Designing a nanobody against a GntR-type domain from Prauserella

This site posed a problem of mixed chemistry: acidic and basic side chains lay among small hydrophobic ones and a tyrosine, spread over helices and loops. A binder had to negotiate all of them on one surface. The target was an HTH gntR-type domain-containing protein from Prauserella, possibly just one domain of it.

Target sequence: MAETEDKAVASQRVADDLRARIESGEFKVGDALPTRRDLAAEYGVAPNTATVAVRLLQDVGLVTIQRNAKARVRDRSADVDTSALLRATGEEVSALKVELAQAAERLAEVEKTLAELARRTTP

Starting nanobody: QVQLVESGGGLVQPGGRLRLSCAASGFIAGIIFMQWYRQSPGTERELVAAIDVYEGGTDYGDSVKGRFTISRDNAKTTVYLEMNSLKPEDTATYYCSATRGGRHYWGRGTQVTVSS

Predicted structure:
Amino acid sequence: MAETEDKAVASQRVADDLRARIESGEFKVGDALPTRRDLAAEYGVAPNTATVAVRLLQDVGLVTIQRNAKARVRDRSADVDTSALLRATGEEVSALKVELAQAAERLAEVEKTLAELARRTTP
Amino acid sequence: QVQLVESGGGLVQPGGRLRLSCAASGFIAGIIFMQWYRQSPGTERELVAAIDVYEGGTDYGDSVKGRFTISRDNAKTTVYLEMNSLKPEDTATYYCSATRGGRHYWGRGTQVTVSS
């Protein structure tokens, strides 16, 4: 039960990363994604995790699955709510900025401590 | 570049326990998953466990489910593999891996031998 929930989180992480790669233009409309086997190898996850990740992309309309099992980036221009997408992307940017600011503060604190220790140990 | 250093391998009796550690250093920004792989002579390298370094989701190979646990220490960028109920077939070289942008970074490996 906990393992199943952890696998679902890993699949969602892979799907989120693939979504970002599609949205950045790494894969264009109509492009085939790497196979599930190649995705599993690329991300270092079990094959079923990659399969579920692609299914999650299909469920939200980002890809379609063709008869040869390859997932292709779907043209969403006719069904895109640009305002909602803009807001969701902006929220993601804001969250990342907060994380970066926190990391910068931790780095500055460590650098201050290192400088203090260096002064105490220098003859 | 990313440097991965494994430790904690050794010789253990069947039914025993080991804890492997993998310390990551260098430019680690953008790494999504860290993994343990293993390889016995004459076989292909197989995924043992993976962990999402940001959100903690895990994934396991079928042969180790319920016996091994992957975890991490965010403060030190160290990933652990707790191996319980070890069997002779778990004997292998265990490799730490990290993935970024479709590229794997590999440690040198640590030997685990399960034998009477």

Every structure and binding outcome here was computed, and nothing was measured. Numbering runs sequentially along each chain, not by an antibody scheme. Each round edited the nanobody's parent sequence, the best design up to that point, and was compared with it.

Round 1. G101->R and G102->P changed the binder's CDR3, where G101 had no lasting contact and G102 only grazed target E42. Predicted binding was greatly improved, and both edits entered the parent sequence. R101 formed salt bridges with target D17 and E26 and packed against R21, E42 and Y43, while P102 made no stable contact. Pairing with the acids probably outweighed the like charge of R21, although the proline may also have helped by stiffening the loop.

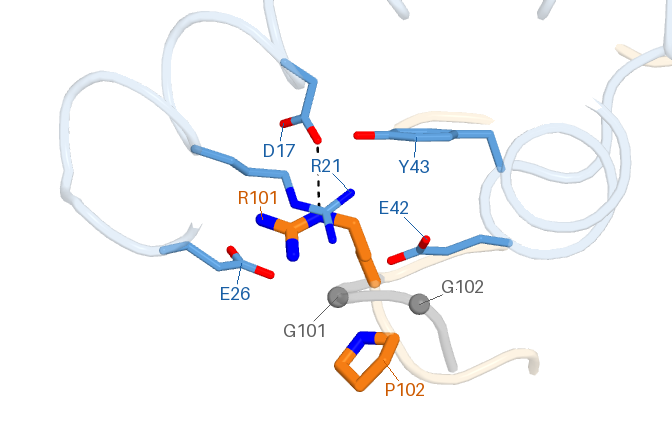
G101->R and G102->P near target D17, R21, E26, E42 and Y43, with old side chains gray, new ones orange and target residues blue. The close-ups each come from a single predicted structure, whose polar contacts are dashed; the text follows the consensus of the predictions, so the two can differ.

Round 2. E55->D shortened a CDR2 residue salt-bridged to target R13, and T99->N replaced a CDR3 residue that packed on target Y43 and hydrogen-bonded to its backbone. The variant was a poorer predicted binder and was dropped. D55 kept the salt bridge, and N99 still touched Y43 but bonded to the backbone of target E42 instead. These small shifts did not clearly explain the loss.

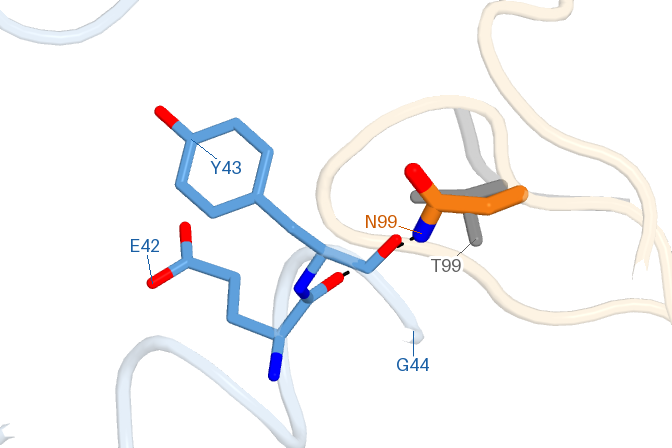
T99->N beside target E42, Y43 and G44.

Round 3. T58->I and D59->P altered CDR2. T58 had shared a backbone hydrogen bond with target D6, while D59 packed on target A46 and hydrogen-bonded to its backbone and to T49. The calculation strongly disfavored the pair, and no reliable pose emerged. Proline lacks the carboxylate and constrains the backbone, so it may have disrupted both residues' bonds, but isoleucine could have contributed too.

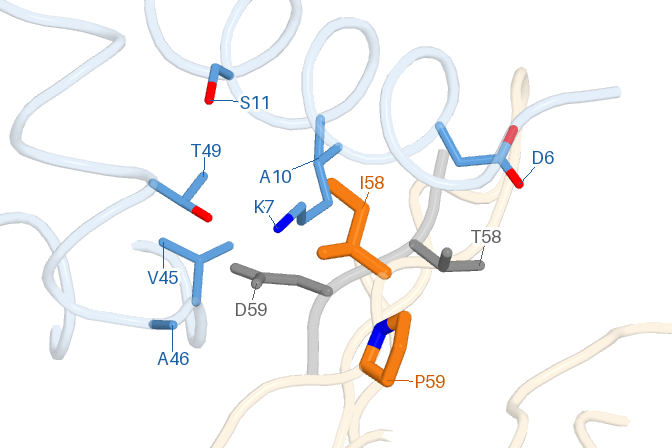
T58->I and D59->P, laid onto the parent's pose, near target D6, K7, A46 and T49.

Round 4. T99->G removed the CDR3 side chain that met target Y43 through packing and a backbone hydrogen bond. Predicted binding was essentially unchanged, and the parent sequence stayed. G99 made no persistent contact, and binder R101 stopped packing on Y43. Threonine's contacts had apparently been worth little overall.

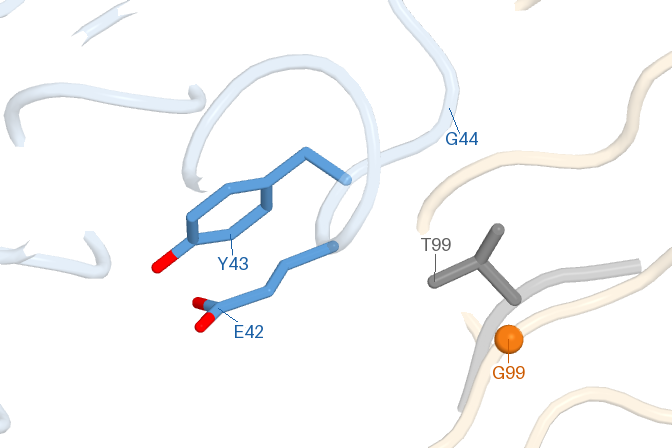
T99->G near target E42, Y43 and G44.

Round 5. T99->L put a larger, nonpolar side chain in place of the same threonine, which packed and hydrogen-bonded at target Y43. The modelled interface improved, and L99 was carried forward. Leucine packed on Y43 without the hydrogen bond, while binder F33, L47 and R101 each gave up some packing. Since glycine had matched threonine, the gain probably came from better hydrophobic contact with the tyrosine.

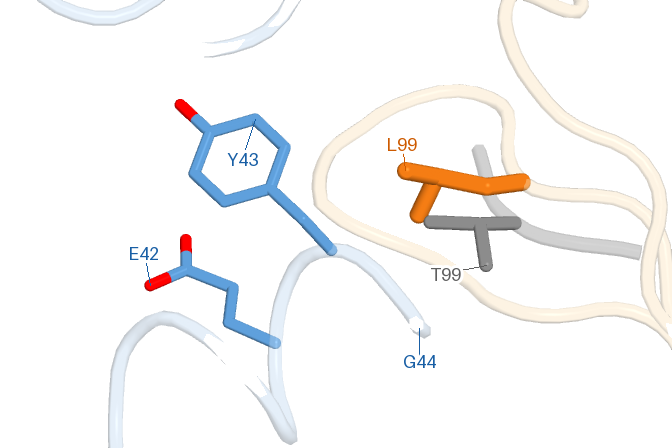
T99->L alongside target E42, Y43 and G44.

Round 6. G56->M and D59->L made CDR2 more hydrophobic. G56 had only brushed target D6, whereas D59 bonded to and packed on target A46 and T49, and in this parent also salt-bridged K7. Predicted binding was sharply reduced, leaving no trustworthy pose, and both edits were discarded. Leucine could not supply aspartate's polar bonds, though losing a flexible glycine might also have mattered.

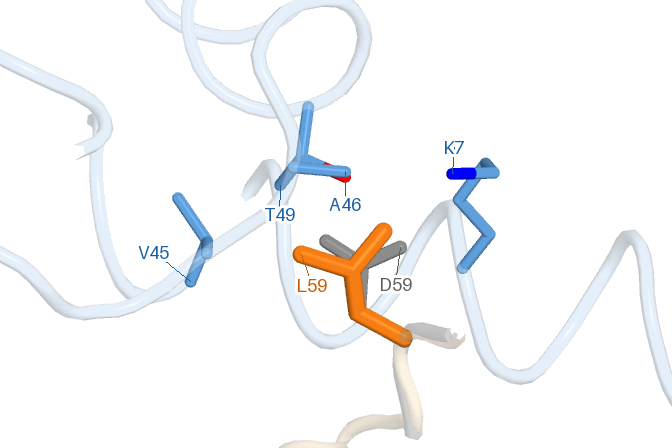
D59->L, laid onto the parent's pose, with target K7, V45, A46 and T49.

Round 7. E55->I replaced a CDR2 glutamate that by now made only glancing contact with target V9 and R13. This edit was predicted to diminish binding and was not kept. I55 did pack on V9, but perhaps that was worth less than an acid near R13, which fits aspartate's retained salt bridge in round 2.

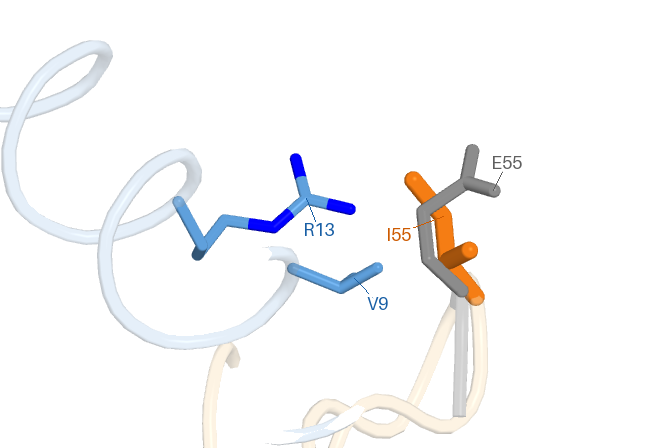
E55->I next to target V9 and R13.

Round 8. G30->D added a charge in CDR1, where glycine had no regular target contact, and L99->V shortened the CDR3 residue lying against target Y43. The modelled interface deteriorated, so the parent sequence stood. D30 found no partner, and V99 still reached Y43. Binder I32 shifted from Y43 to target R13, and binder E55 regained its salt bridge. Thinner coverage of the tyrosine was a plausible cause, but the two edits were not separated.

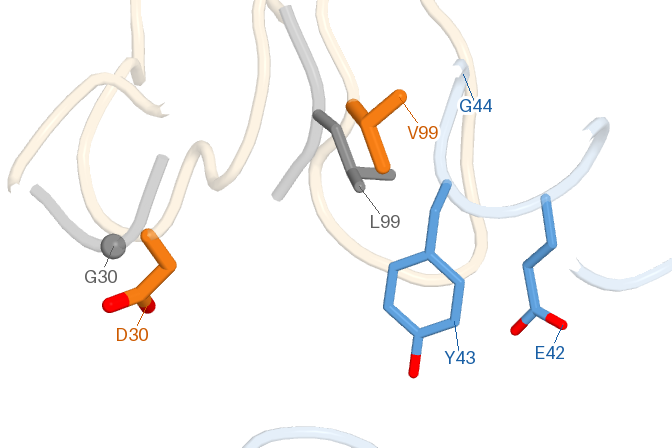
G30->D and L99->V, with target E42, Y43 and G44.

Round 9. F33->I changed the CDR1 residue whose ring rested on target A10, R13, V14 and V45. Predicted binding was reduced, and F33 stayed. I33 touched R13 and Y43 instead. Binder I32 and Y54 gained contacts, but binder T58 lost its backbone bond to target D6, and D59 its salt bridge to K7. The smaller, branched side chain seemingly could not fill the ring's place, letting the binder shift.

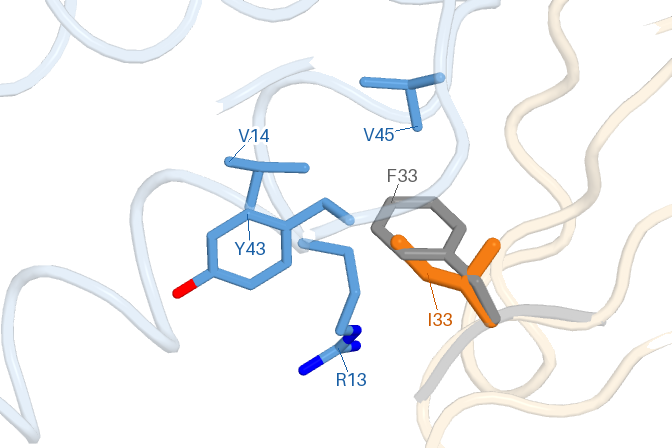
F33->I, with the old binder laid onto the new pose, near target R13, V14, Y43 and V45.

Round 10. D59->E lengthened the CDR2 acid that engaged target K7, A46 and T49, and R101->Y replaced the CDR3 arginine paired with target D17 and E26. The result was a far poorer predicted binder without a dependable pose, and it was set aside. Tyrosine could not form the salt bridges, and glutamate may have overreached aspartate's partners; either could have been responsible.

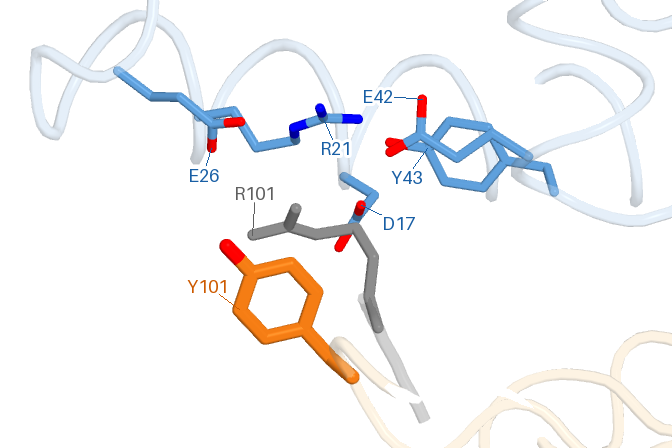
R101->Y, laid onto the parent's pose, among target D17, R21, E26, E42 and Y43.

Round 11. D52->V and Y54->P changed CDR2, where D52 packed on and salt-bridged target R13, and Y54 scarcely reached it. The calculation favored the pair, and both joined the parent sequence. V52 packed on target V9, A10 and R13, binder I32 gained contact with R13, and P54 had no consistent partner. Covering this nonpolar stretch of helix may have been worth more than an exposed salt bridge, though proline could have helped shape the loop.

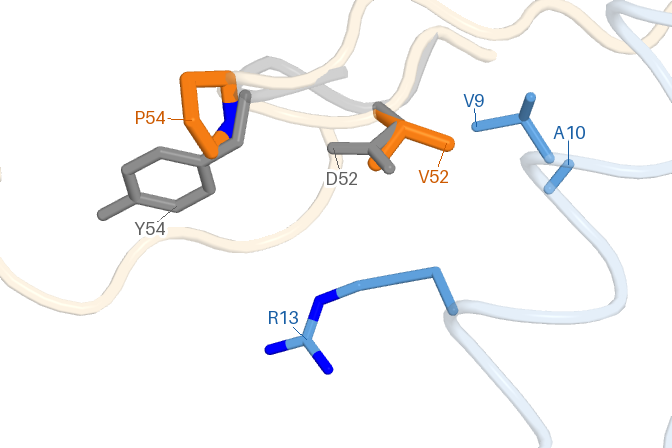
D52->V and Y54->P by target V9, A10 and R13.

Round 12. V52->D and L99->T restored the starting residues in place of the valine on target V9, A10 and R13 and the leucine on target Y43. The reversal was predicted to diminish binding and was not adopted. D52 recovered its salt bridge but left V9 and A10, while T99 and binder H104 gained bonds to the target backbone. Polar bonds apparently did not repay the lost hydrophobic contact, although the leucine's removal alone might account for the decline.

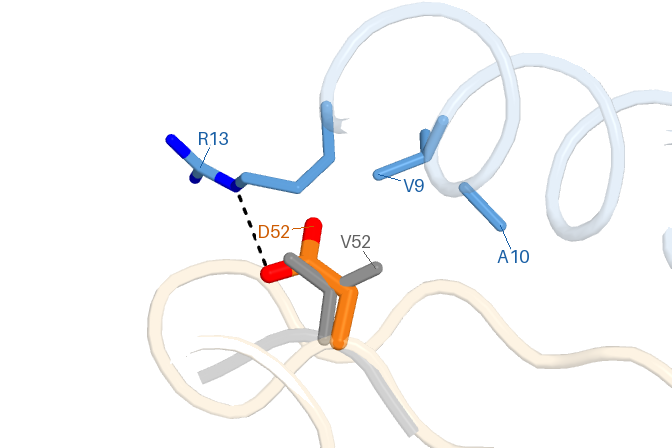
V52->D facing target V9, A10 and R13.

Round 13. F33->L in CDR1 and V52->T in CDR2 changed residues that both touched target A10 and R13, with F33 also covering V14 and V45, and V52 covering V9. Predicted binding fell steeply, no convincing pose was found, and the parent sequence was retained. Losing the ring while adding a hydroxyl nearby probably weakened one shared nonpolar patch.

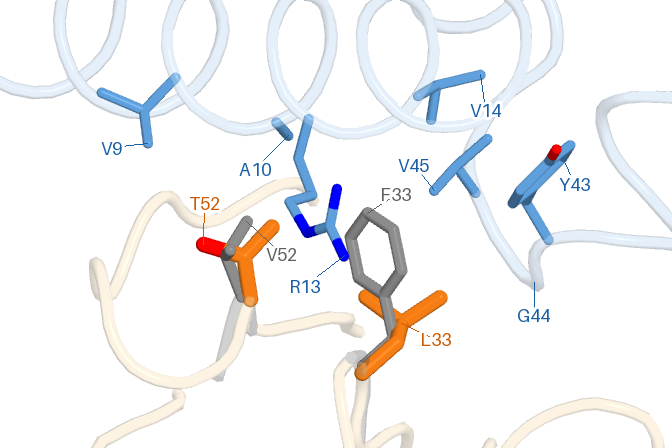
F33->L and V52->T, laid onto the parent's pose, near target V9, A10, R13, V14 and V45.

Round 14. V52->D put an acid where valine touched target V9, A10 and R13. R101->D reversed the charge of the arginine then salt-bridged to target D17, E26 and E42. The pair was heavily disfavored by the calculation and yielded no credible pose. Because earlier designs had docked with D52, repulsion between D101 and the target's acids was the likelier cause.

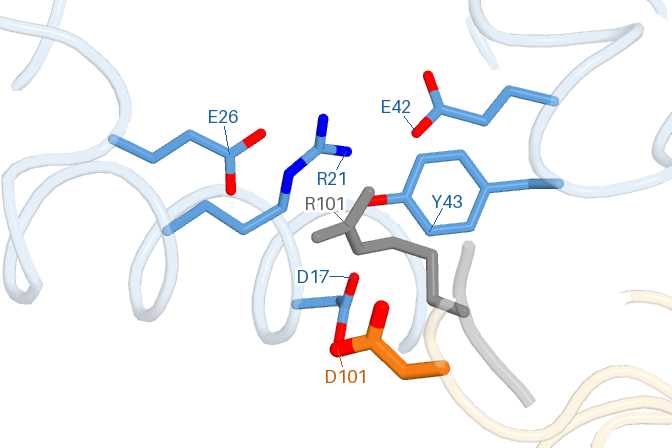
R101->D, laid onto the parent's pose, amid target D17, R21, E26, E42 and Y43.

Round 15. A50->I enlarged a CDR2 residue that lightly touched target G44, and D59->H replaced the aspartate bonded to target A46 and T49. The modelled interface deteriorated severely, with no well-defined pose, and neither edit was kept. Crowding near G44 or loss of the aspartate's bonding geometry could each explain this.

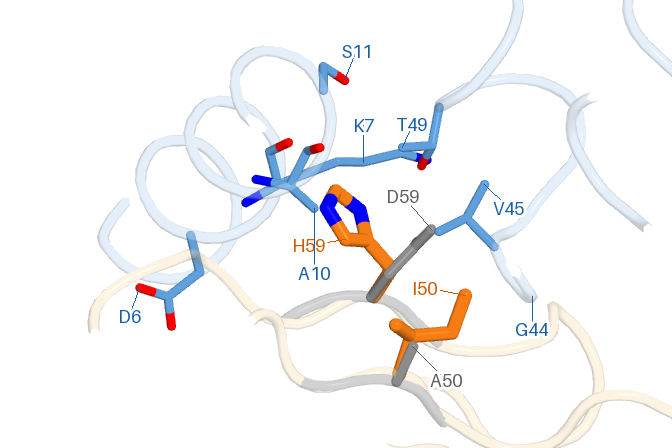
A50->I and D59->H, laid onto the parent's pose, near target K7, G44, V45 and T49.

Round 16. F33->D exchanged the CDR1 ring on target A10, R13, V14 and V45 for a small acid. Predicted binding was greatly reduced, and the model gave no reliable pose. Despite the nearby R13, a charge probably suited this largely nonpolar spot even less than isoleucine had.

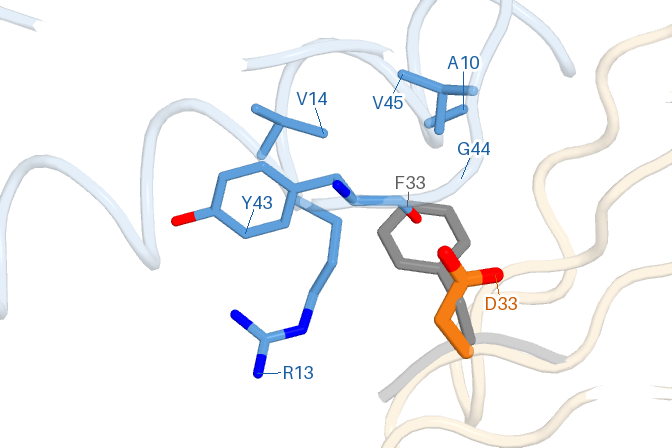
F33->D, laid onto the parent's pose, with target A10, R13, V14, Y43 and V45.

The best design came from round 11 and carried D52->V, Y54->P, T99->L, G101->R and G102->P. It was a far better predicted binder than the start, with moderate confidence in its modelled interface.

Final sequence: QVQLVESGGGLVQPGGRLRLSCAASGFIAGIIFMQWYRQSPGTERELVAAIVVPEGGTDYGDSVKGRFTISRDNAKTTVYLEMNSLKPEDTATYYCSALRRPRHYWGRGTQVTVSS

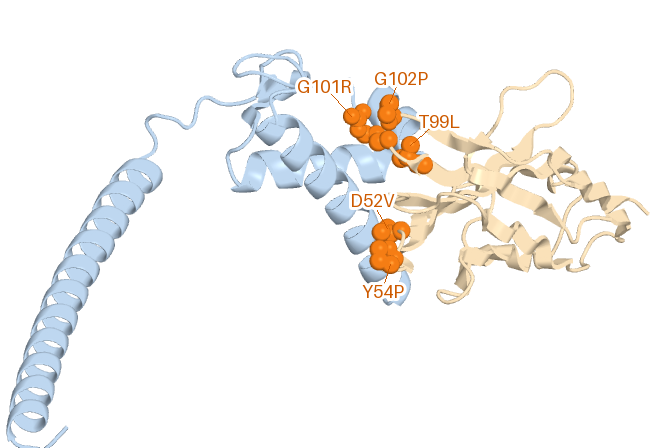
The final complex, with the target pale blue, the binder pale orange and side chains that differ from the start as orange spheres.

For this target, the predictions favor a hydrophobic center with polar anchors around it. The center takes an aromatic ring at binder position 33 over target A10, R13, V14 and V45, leucine at 99 against target Y43, and probably valine at 52 on target V9 and A10. The likely anchors are binder R101, facing target D17, E26 and E42, and binder D59, bonding to target A46 and T49. Every replacement of either was strongly disfavored, though always alongside another edit. Binder Q35, T58 and H104 add hydrogen bonds, while the value of P54 and P102 was never isolated. The predictions argue against shrinking or charging position 33, placing an acid at 101, disturbing D59, and trading the acid at 55 for isoleucine.